# Substitutions in a minibinder against a Haloferacaceae MaoC-like domain-containing protein

Target, a MaoC-like domain-containing protein from Haloferacaceae: MHPDAAASTRQHYEDLDPDEVWELETATLARDDIVAFAEQYDPQPFHVDEDAARESMFGGLIASGLHTYCVCNRLATEAFFQRVAFLCGRGLSEFYWHRPVRPGDTLSGWVELGEMRVSESDPERGYVDVEITGVNQRDEVVISWTAHALVARRPR

Starting binder, 88 residues: MSLSGGGGSAEEKYLEAEAKRKERLLRALTSAIEGYKERLERALSSEDKDEALIAKYRQKIKSSEENYKDVEEEYKEVKRELEEVRSS

Folding the sequences together gives this model.
Amino acid sequence: MHPDAAASTRQHYEDLDPDEVWELETATLARDDIVAFAEQYDPQPFHVDEDAARESMFGGLIASGLHTYCVCNRLATEAFFQRVAFLCGRGLSEFYWHRPVRPGDTLSGWVELGEMRVSESDPERGYVDVEITGVNQRDEVVISWTAHALVARRPR
Amino acid sequence: MSLSGGGGSAEEKYLEAEAKRKERLLRALTSAIEGYKERLERALSSEDKDEALIAKYRQKIKSSEENYKDVEEEYKEVKRELEEVRSS
């Protein structure tokens, strides 16, 4: 029996404190992982080929922005989304890549809440804007976005 | 005749998008600084002070405030350029 399954008590809409911040764990992006991801999903020369990257405006290899999103989204899922009664995402907004991510960079960050409201058409659900910020090891913001989530309200 | 200013130049639209991106970034850094300060306060009021944790959050606050200042200067420049484009 896995201990996480036994300790997993999901927060419902009413349990969410709008002033709370959820800190992300860390993840390091290794060069080989950057190349492998980009070869599959975003094979721009500056993500896969060191010589091409050196000659690019980036001056060296950088991770695909999609890869950066995937890593930070996994960290946000572990820190927040899998701990709440998350029903689904409705979309993303205010999505920005602010700085390149390079081989060896360590990503972390936090989750915070924006607007929250109960659905008028389905009072068993709430809309929650979930704001995610990813930073590197120098505390520079590399990515930010808002996830528009549906979260279940507490059952009666 | 349409009198709206909504059709601004391509340069104006680019600068508006840059201003919005930097506003989001400044908001994110504000949140980071506030969060680290809160965690530092909790660490300082603990019975058994964790000196490594205190040092960690002091450094994160310092780094984040320095990053904020740099972005704030970039934002002010974007806003200045946007104002010049709009008034020419």
């Amino acid at each position: 029996m896995h201990p996480d399954a036994a300790a997993s008590t999901r927060q419902h809409y009413e349990d969410l404190d709008p002033d709370e911040v959820w800190e992300l764990e860390t993840a390091t992006l290794a060069r080989d992982d950057i190349v492998a991801f980009a070869e599959q999903y975003d094979p721009q020369p500056f993500h896969v080929d060191e010589d091409a990257a050196r000659e690019s405006m980036f001056g060296g290899l950088i991770a695909s922005g999609l890869h950066t999103y995937c890593v930070c989204n996994r960290l946000a899922t572990e820190a927040f989304f899998q701990r709440v009664a998350f029903l689904c995402g409705r979309g993303l907004s205010e999505f920005y890549w602010h700085r390149p991510v390079r081989p060896g960079d360590t990503l972390s960050g936090w989750v915070e809440l924006g607007e929250m409201r109960v659905s008028e058409s389905d009072p068993e659900r709430g809309y929650v804007d979930v704001e995610i910020t990813g930073v590197n090891q120098r505390d520079e913001v590399v990515i930010s976005w808002t996830a528009h989530a549906l979260v279940a309200r507490r059952p009666r | 005749m349409s009198l709206s200013g909504g059709g601004g130049s391509a340069e104006e639209k680019y600068l508006e998008a840059e201003a919005k991106r930097k506003e989001r970034l400044l908001r994110a850094l504000t949140s980071a600084i506030e969060g680290y300060k809160e965690r530092l306060e909790r660490a300082l009021s603990s019975e058994d002070k964790d000196e490594a944790l205190i040092a960690k959050y002091r450094q994160k606050i310092k780094s984040s405030e320095e990053n904020y200042k740099d972005v704030e200067e970039e934002y002010k420049e974007v806003k200045r350029e946007l104002e010049e484009v709009r008034s020419s």

Nothing here is measured in a lab: every structure and every outcome is a computational prediction.

Variant 1. A28H, in the binder's first helix, is predicted to weaken binding greatly. In the parent sequence, here the starting binder, A28 rests against T133 on a target strand. With histidine, the binder has no reliable placement on the target. A rigid, polar ring may be hard to fit where a methyl group sat.

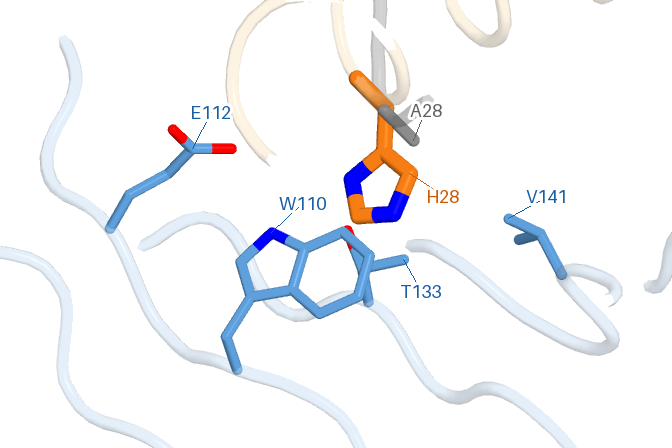
A28H laid onto the parent's pose near target W110, E112, T133 and V141, with the old side chain gray, the new one orange and target residues blue. Each close-up shows one of several predicted models, with close polar atoms joined by dashes; some don't hold up in repeat predictions, and the text doesn't count them.

Variant 2. With L29I, also in the first helix, the modelled interaction gets weaker. L29 lies against V141 in a target loop, whereas the isoleucine variant docks only uncertainly. Both residues are hydrophobic and the same size, so shape is the likely issue: isoleucine branches closer to the backbone and may meet the valine less well.

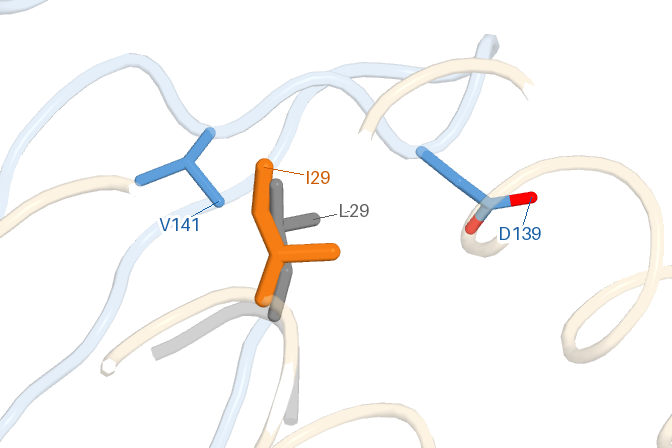
L29I with target D139 and V141.

Variant 3. Y57F, in the second helix, leaves predicted binding about the same. Y57 only grazes target E23, and phenylalanine makes no consistent contact with the target. The tyrosine hydroxyl appears to contribute little, and the parent sequence stays as it is.

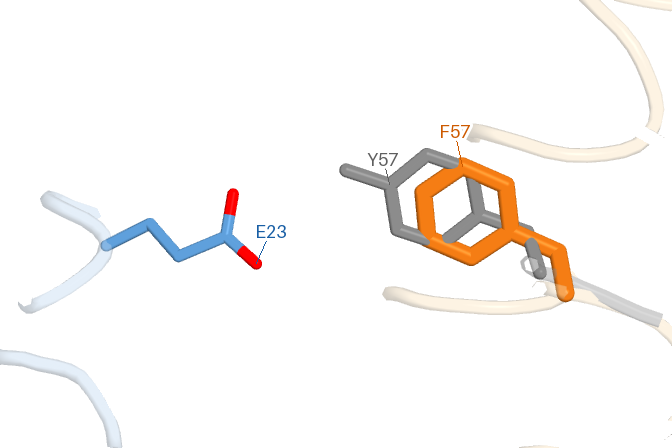
Y57F with target E23.

Variant 4. A28I is predicted to stabilize the complex. Where alanine meets only target T133, isoleucine reaches W110, T133, V141 and S144, touching each lightly. A branched aliphatic side chain plausibly fills more of this partly hydrophobic patch without crowding it. A28I joins the parent sequence.

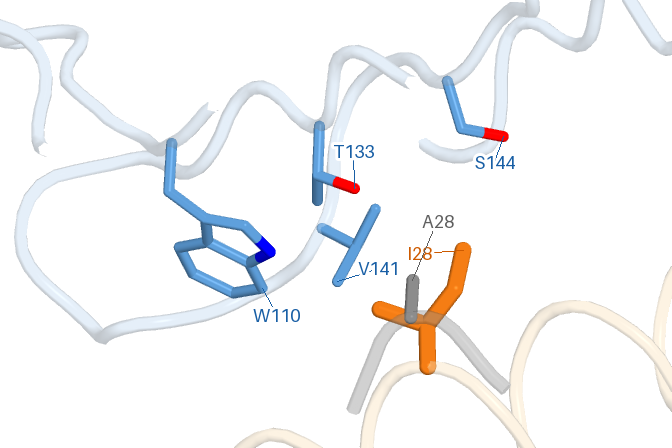
A28I with target W110, T133, V141 and S144.

Variant 5. S64R, in the second helix, makes the modelled interaction much weaker. The small serine just brushes target D139. Arginine could in principle pair with that acid, yet the variant finds no dependable binding position. Its bulk, or repulsion from the neighboring target R138, may be responsible.

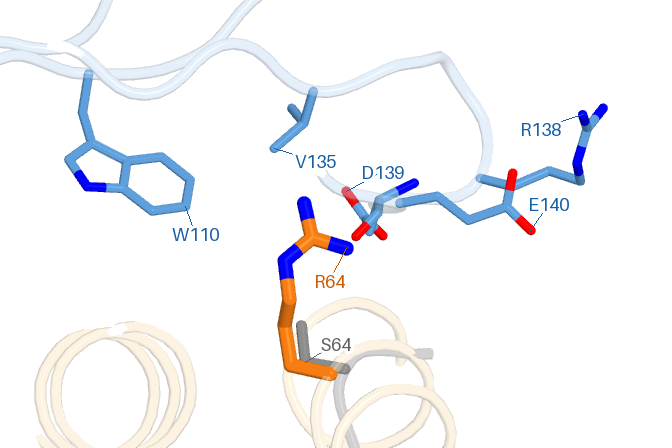
S64R laid onto the parent's pose near target W110, V135, R138, D139 and E140.

Variant 6. I28F is predicted to destabilize the complex severely. Isoleucine's light contacts with target W110, T133, V141 and S144 give way to an uncertain docking arrangement. Together with the histidine result, this suggests that the site accommodates a moderate aliphatic group but not a flat ring, even a nonpolar one.

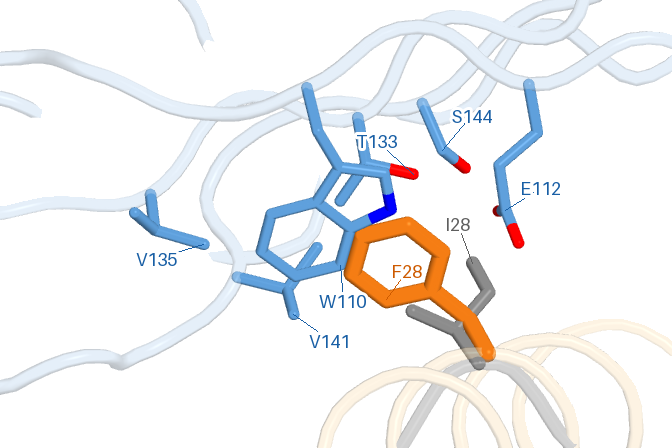
I28F laid onto the parent's pose near target W110, E112, T133, V135, V141 and S144.

Variant 7. For E11A, early in the first helix, predicted binding falls sharply. E11 has no persistent contact with the target, yet the alanine variant cannot be placed with confidence. The interface contacts do not explain this result.

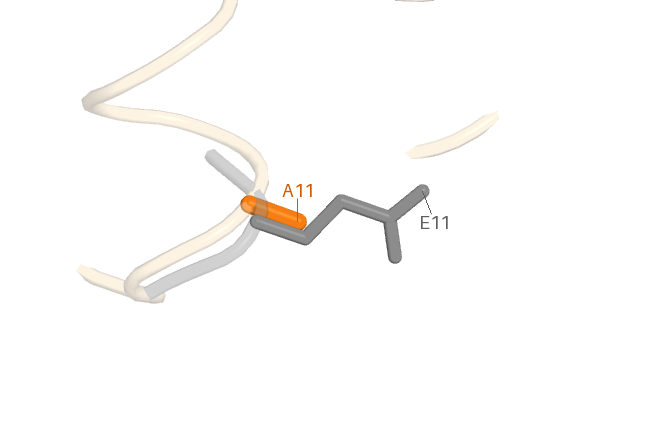
E11A, with no target residue close enough to be drawn.

Variant 8. Y57R is predicted to weaken binding substantially. Tyrosine's slight touch on target E23 disappears, and arginine forms no lasting salt bridge to it. Phenylalanine also loses that touch, without penalty, so the lost contact is an unlikely cause. An aromatic ring here may instead support the binder's own fold.

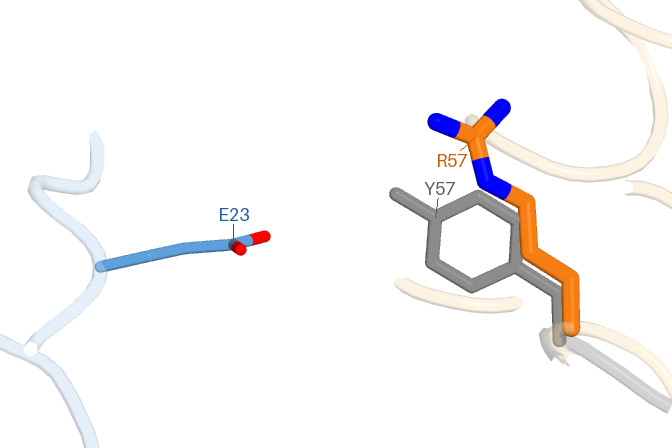
Y57R with target E23.

Variant 9. The modelled interaction gets far weaker with K60E, in the second helix. K60 forms a salt bridge with D139 in a target loop, and with glutamate the binder's position becomes uncertain. Reversing the charge presumably replaces an attraction with repulsion between two acids.

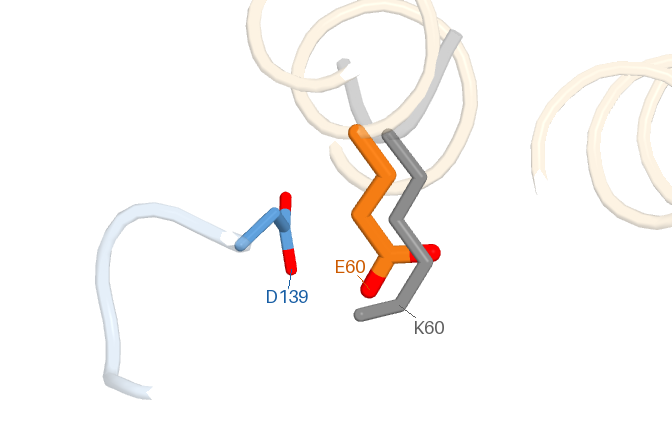
K60E with target D139.

Variant 10. A32R, in the first helix, is predicted to destabilize the complex. Alanine sits against target W110. Arginine keeps that contact and adds a salt bridge to target E23, while binder K60 gains close packing with target D139. These gains do not account for the outcome. Fitting a long, charged side chain beside the tryptophan may cost more than they return.

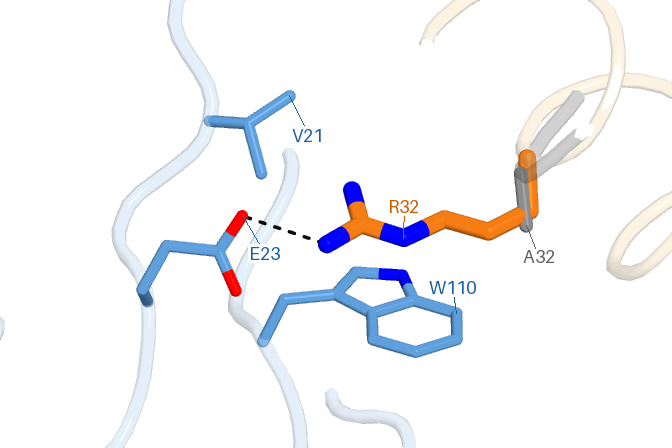
A32R with target V21, E23 and W110.

Variant 11. N67D, in the second helix, weakens predicted binding by a wide margin. N67 hydrogen-bonds to the backbone of target D139 and lies against E140, while the aspartate variant has no well-defined placement. Aspartate has nearly the same shape, but it lacks the amide hydrogen-bond donor and brings negative charge to an acidic loop. Either difference could matter.

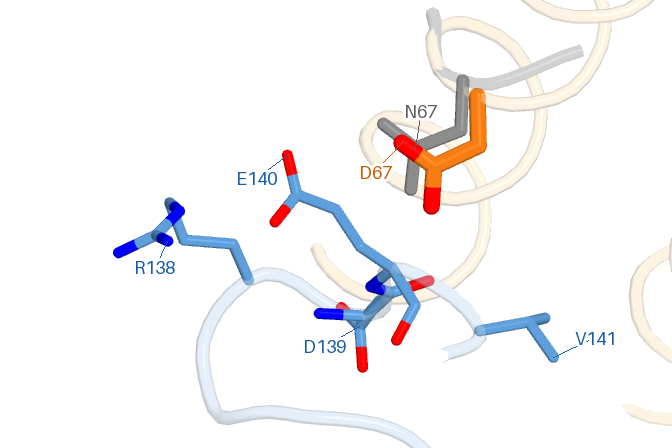
N67D laid onto the parent's pose near target R138, D139, E140 and V141.

Variant 12. With R39W, in the first helix, the complex is predicted to be less stable. The salt bridge from R39 to target E23 is replaced by tryptophan leaning on V21 and E23. The added packing apparently does not make up for the lost charge pair.

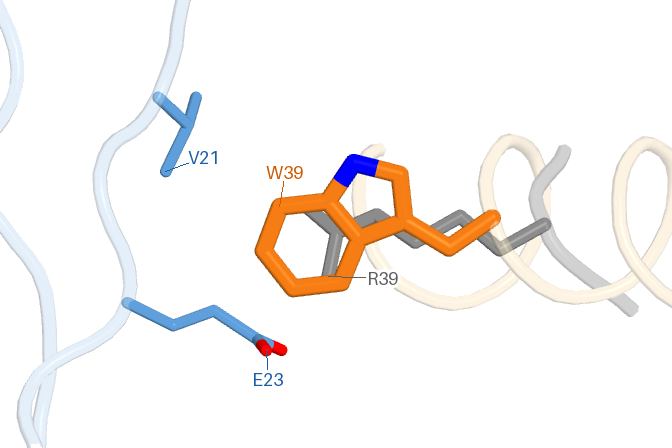
R39W with target V21 and E23.

Variant 13. L25A, in the first helix, is predicted to strengthen binding. Leucine contacts target H98 and V141; alanine retains only H98, and binder I28 now settles against V141. Binder R21 trades its packing and hydrogen bond with H98 for a hydrogen bond to the backbone of target W97. Binder R24 also loses contact with target E94, and binder K22 comes near the like-charged target R99. The smaller side chain may let the helix seat more comfortably, though no single contact can be credited. L25A is carried forward alongside A28I.

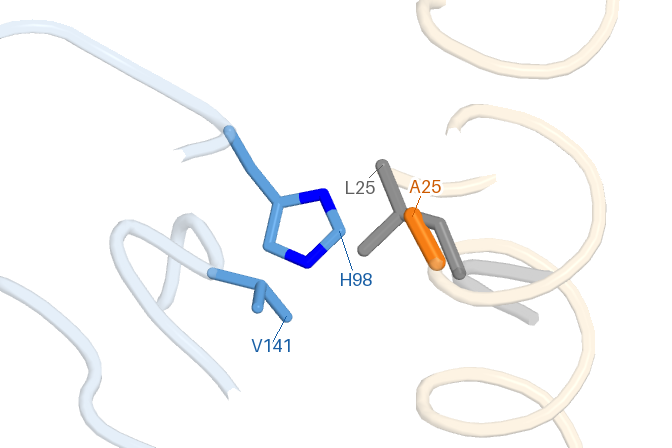
L25A with target H98 and V141.

Variant 14. The modelled interaction gets stronger with R24K, in the first helix. In the current parent sequence, arginine lies along target Y96 and forms a salt bridge with E131. Lysine gives up that bridge and rests against both Y96 and H98. Its slimmer chain may fit these rings well enough to outweigh the lost pairing. R24K enters the parent sequence.

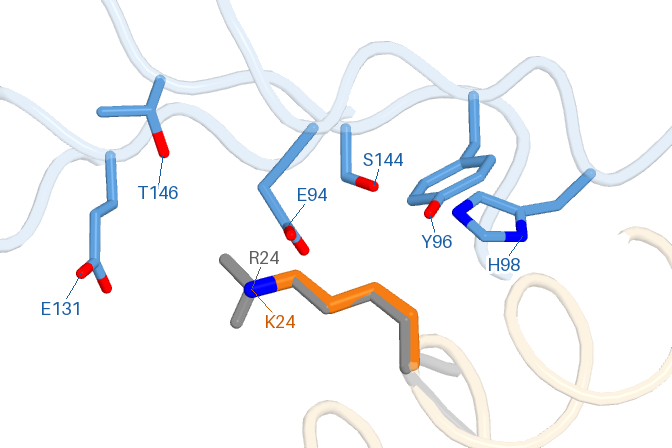
R24K with target E94, Y96, H98, E131, S144 and T146.

Variant 15. S31R, in the first helix, has little effect on predicted binding. Serine makes only marginal contact with target E112, while arginine forms salt bridges with both E112 and E131. The cost of ordering a flexible side chain and stripping water from the charges may cancel the gain. The parent sequence keeps serine.

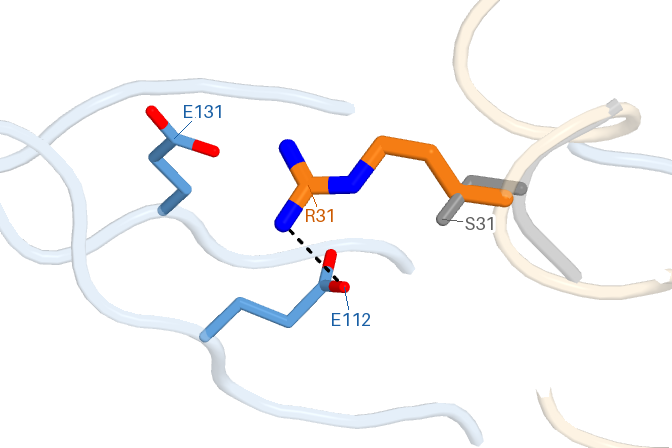
S31R with target E112 and E131.

Variant 16. N67D, now in the parent sequence carrying A28I, L25A and R24K, is predicted to weaken binding, though less severely than in variant 11. Asparagine hydrogen-bonds to the backbone of target R138 and D139 and touches E140. Aspartate instead bonds to the V141 backbone and forms a salt bridge with target R99, but it still lies against E140, now charge against like charge. Binder D70 also comes close to E140, binder E74 loses its salt bridge to R99, and binder K22 is no longer near R99. The new bridge thus seems only to replace an existing one, while negative charge crowds the loop. Asparagine stays.

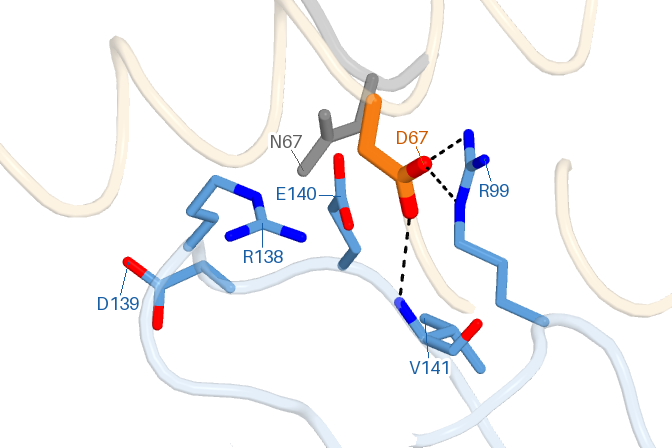
N67D with target R99, R138, D139, E140 and V141.

The best design is variant 14, which combines R24K, L25A and A28I. Its interface is modelled with confidence, and it is predicted to bind far more strongly than the starting binder.

Final sequence: MSLSGGGGSAEEKYLEAEAKRKEKALRILTSAIEGYKERLERALSSEDKDEALIAKYRQKIKSSEENYKDVEEEYKEVKRELEEVRSS

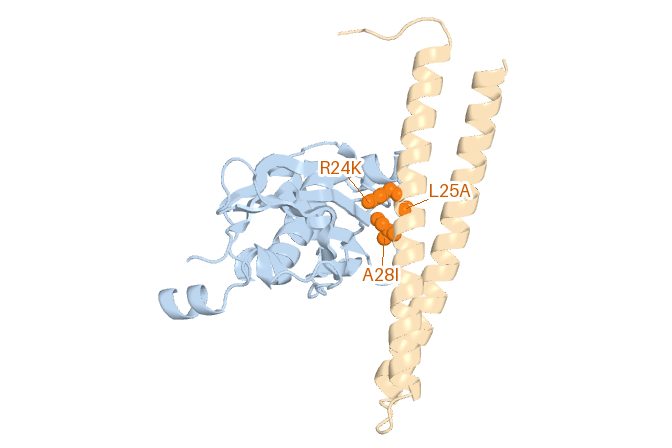
The final complex, with the target pale blue, the binder pale orange and the side chains that differ from the start shown as orange spheres.

Against this target, the predictions favor a first helix with closely fitting side chains along the target's Y96, H98, V141 and W110. They prefer lysine at binder position 24 against Y96 and H98, alanine at 25 against H98, isoleucine at 28 and leucine at 29 against V141, and alanine at 32 against W110. Binder R21 adds packing with Y96 and a hydrogen bond to the W97 backbone, although it is never varied.

Around that center, the predictions favor positive binder residues facing the target's acids, with R39 paired to E23 and K60 to D139. Position 67 does better with a neutral amide that can hydrogen-bond to the backbone of target R138 and D139. Binder S63 against target D139 and binder E74 paired with target R99 complete the second helix's interface, both untested. The models also favor keeping a small residue at 64, an aromatic ring at 57 and, for reasons the contacts do not reveal, glutamate at 11.

The predictions disfavor rings at 28, isoleucine at 29, tryptophan at 39, arginine at 32, 57 or 64, and acids at 60 or 67 facing the target's D139 and E140. Extra salt bridges are a poor guide by themselves: those added at 31, 32 and 67 bring no predicted gain, while the lysine favored at 24 gives one up.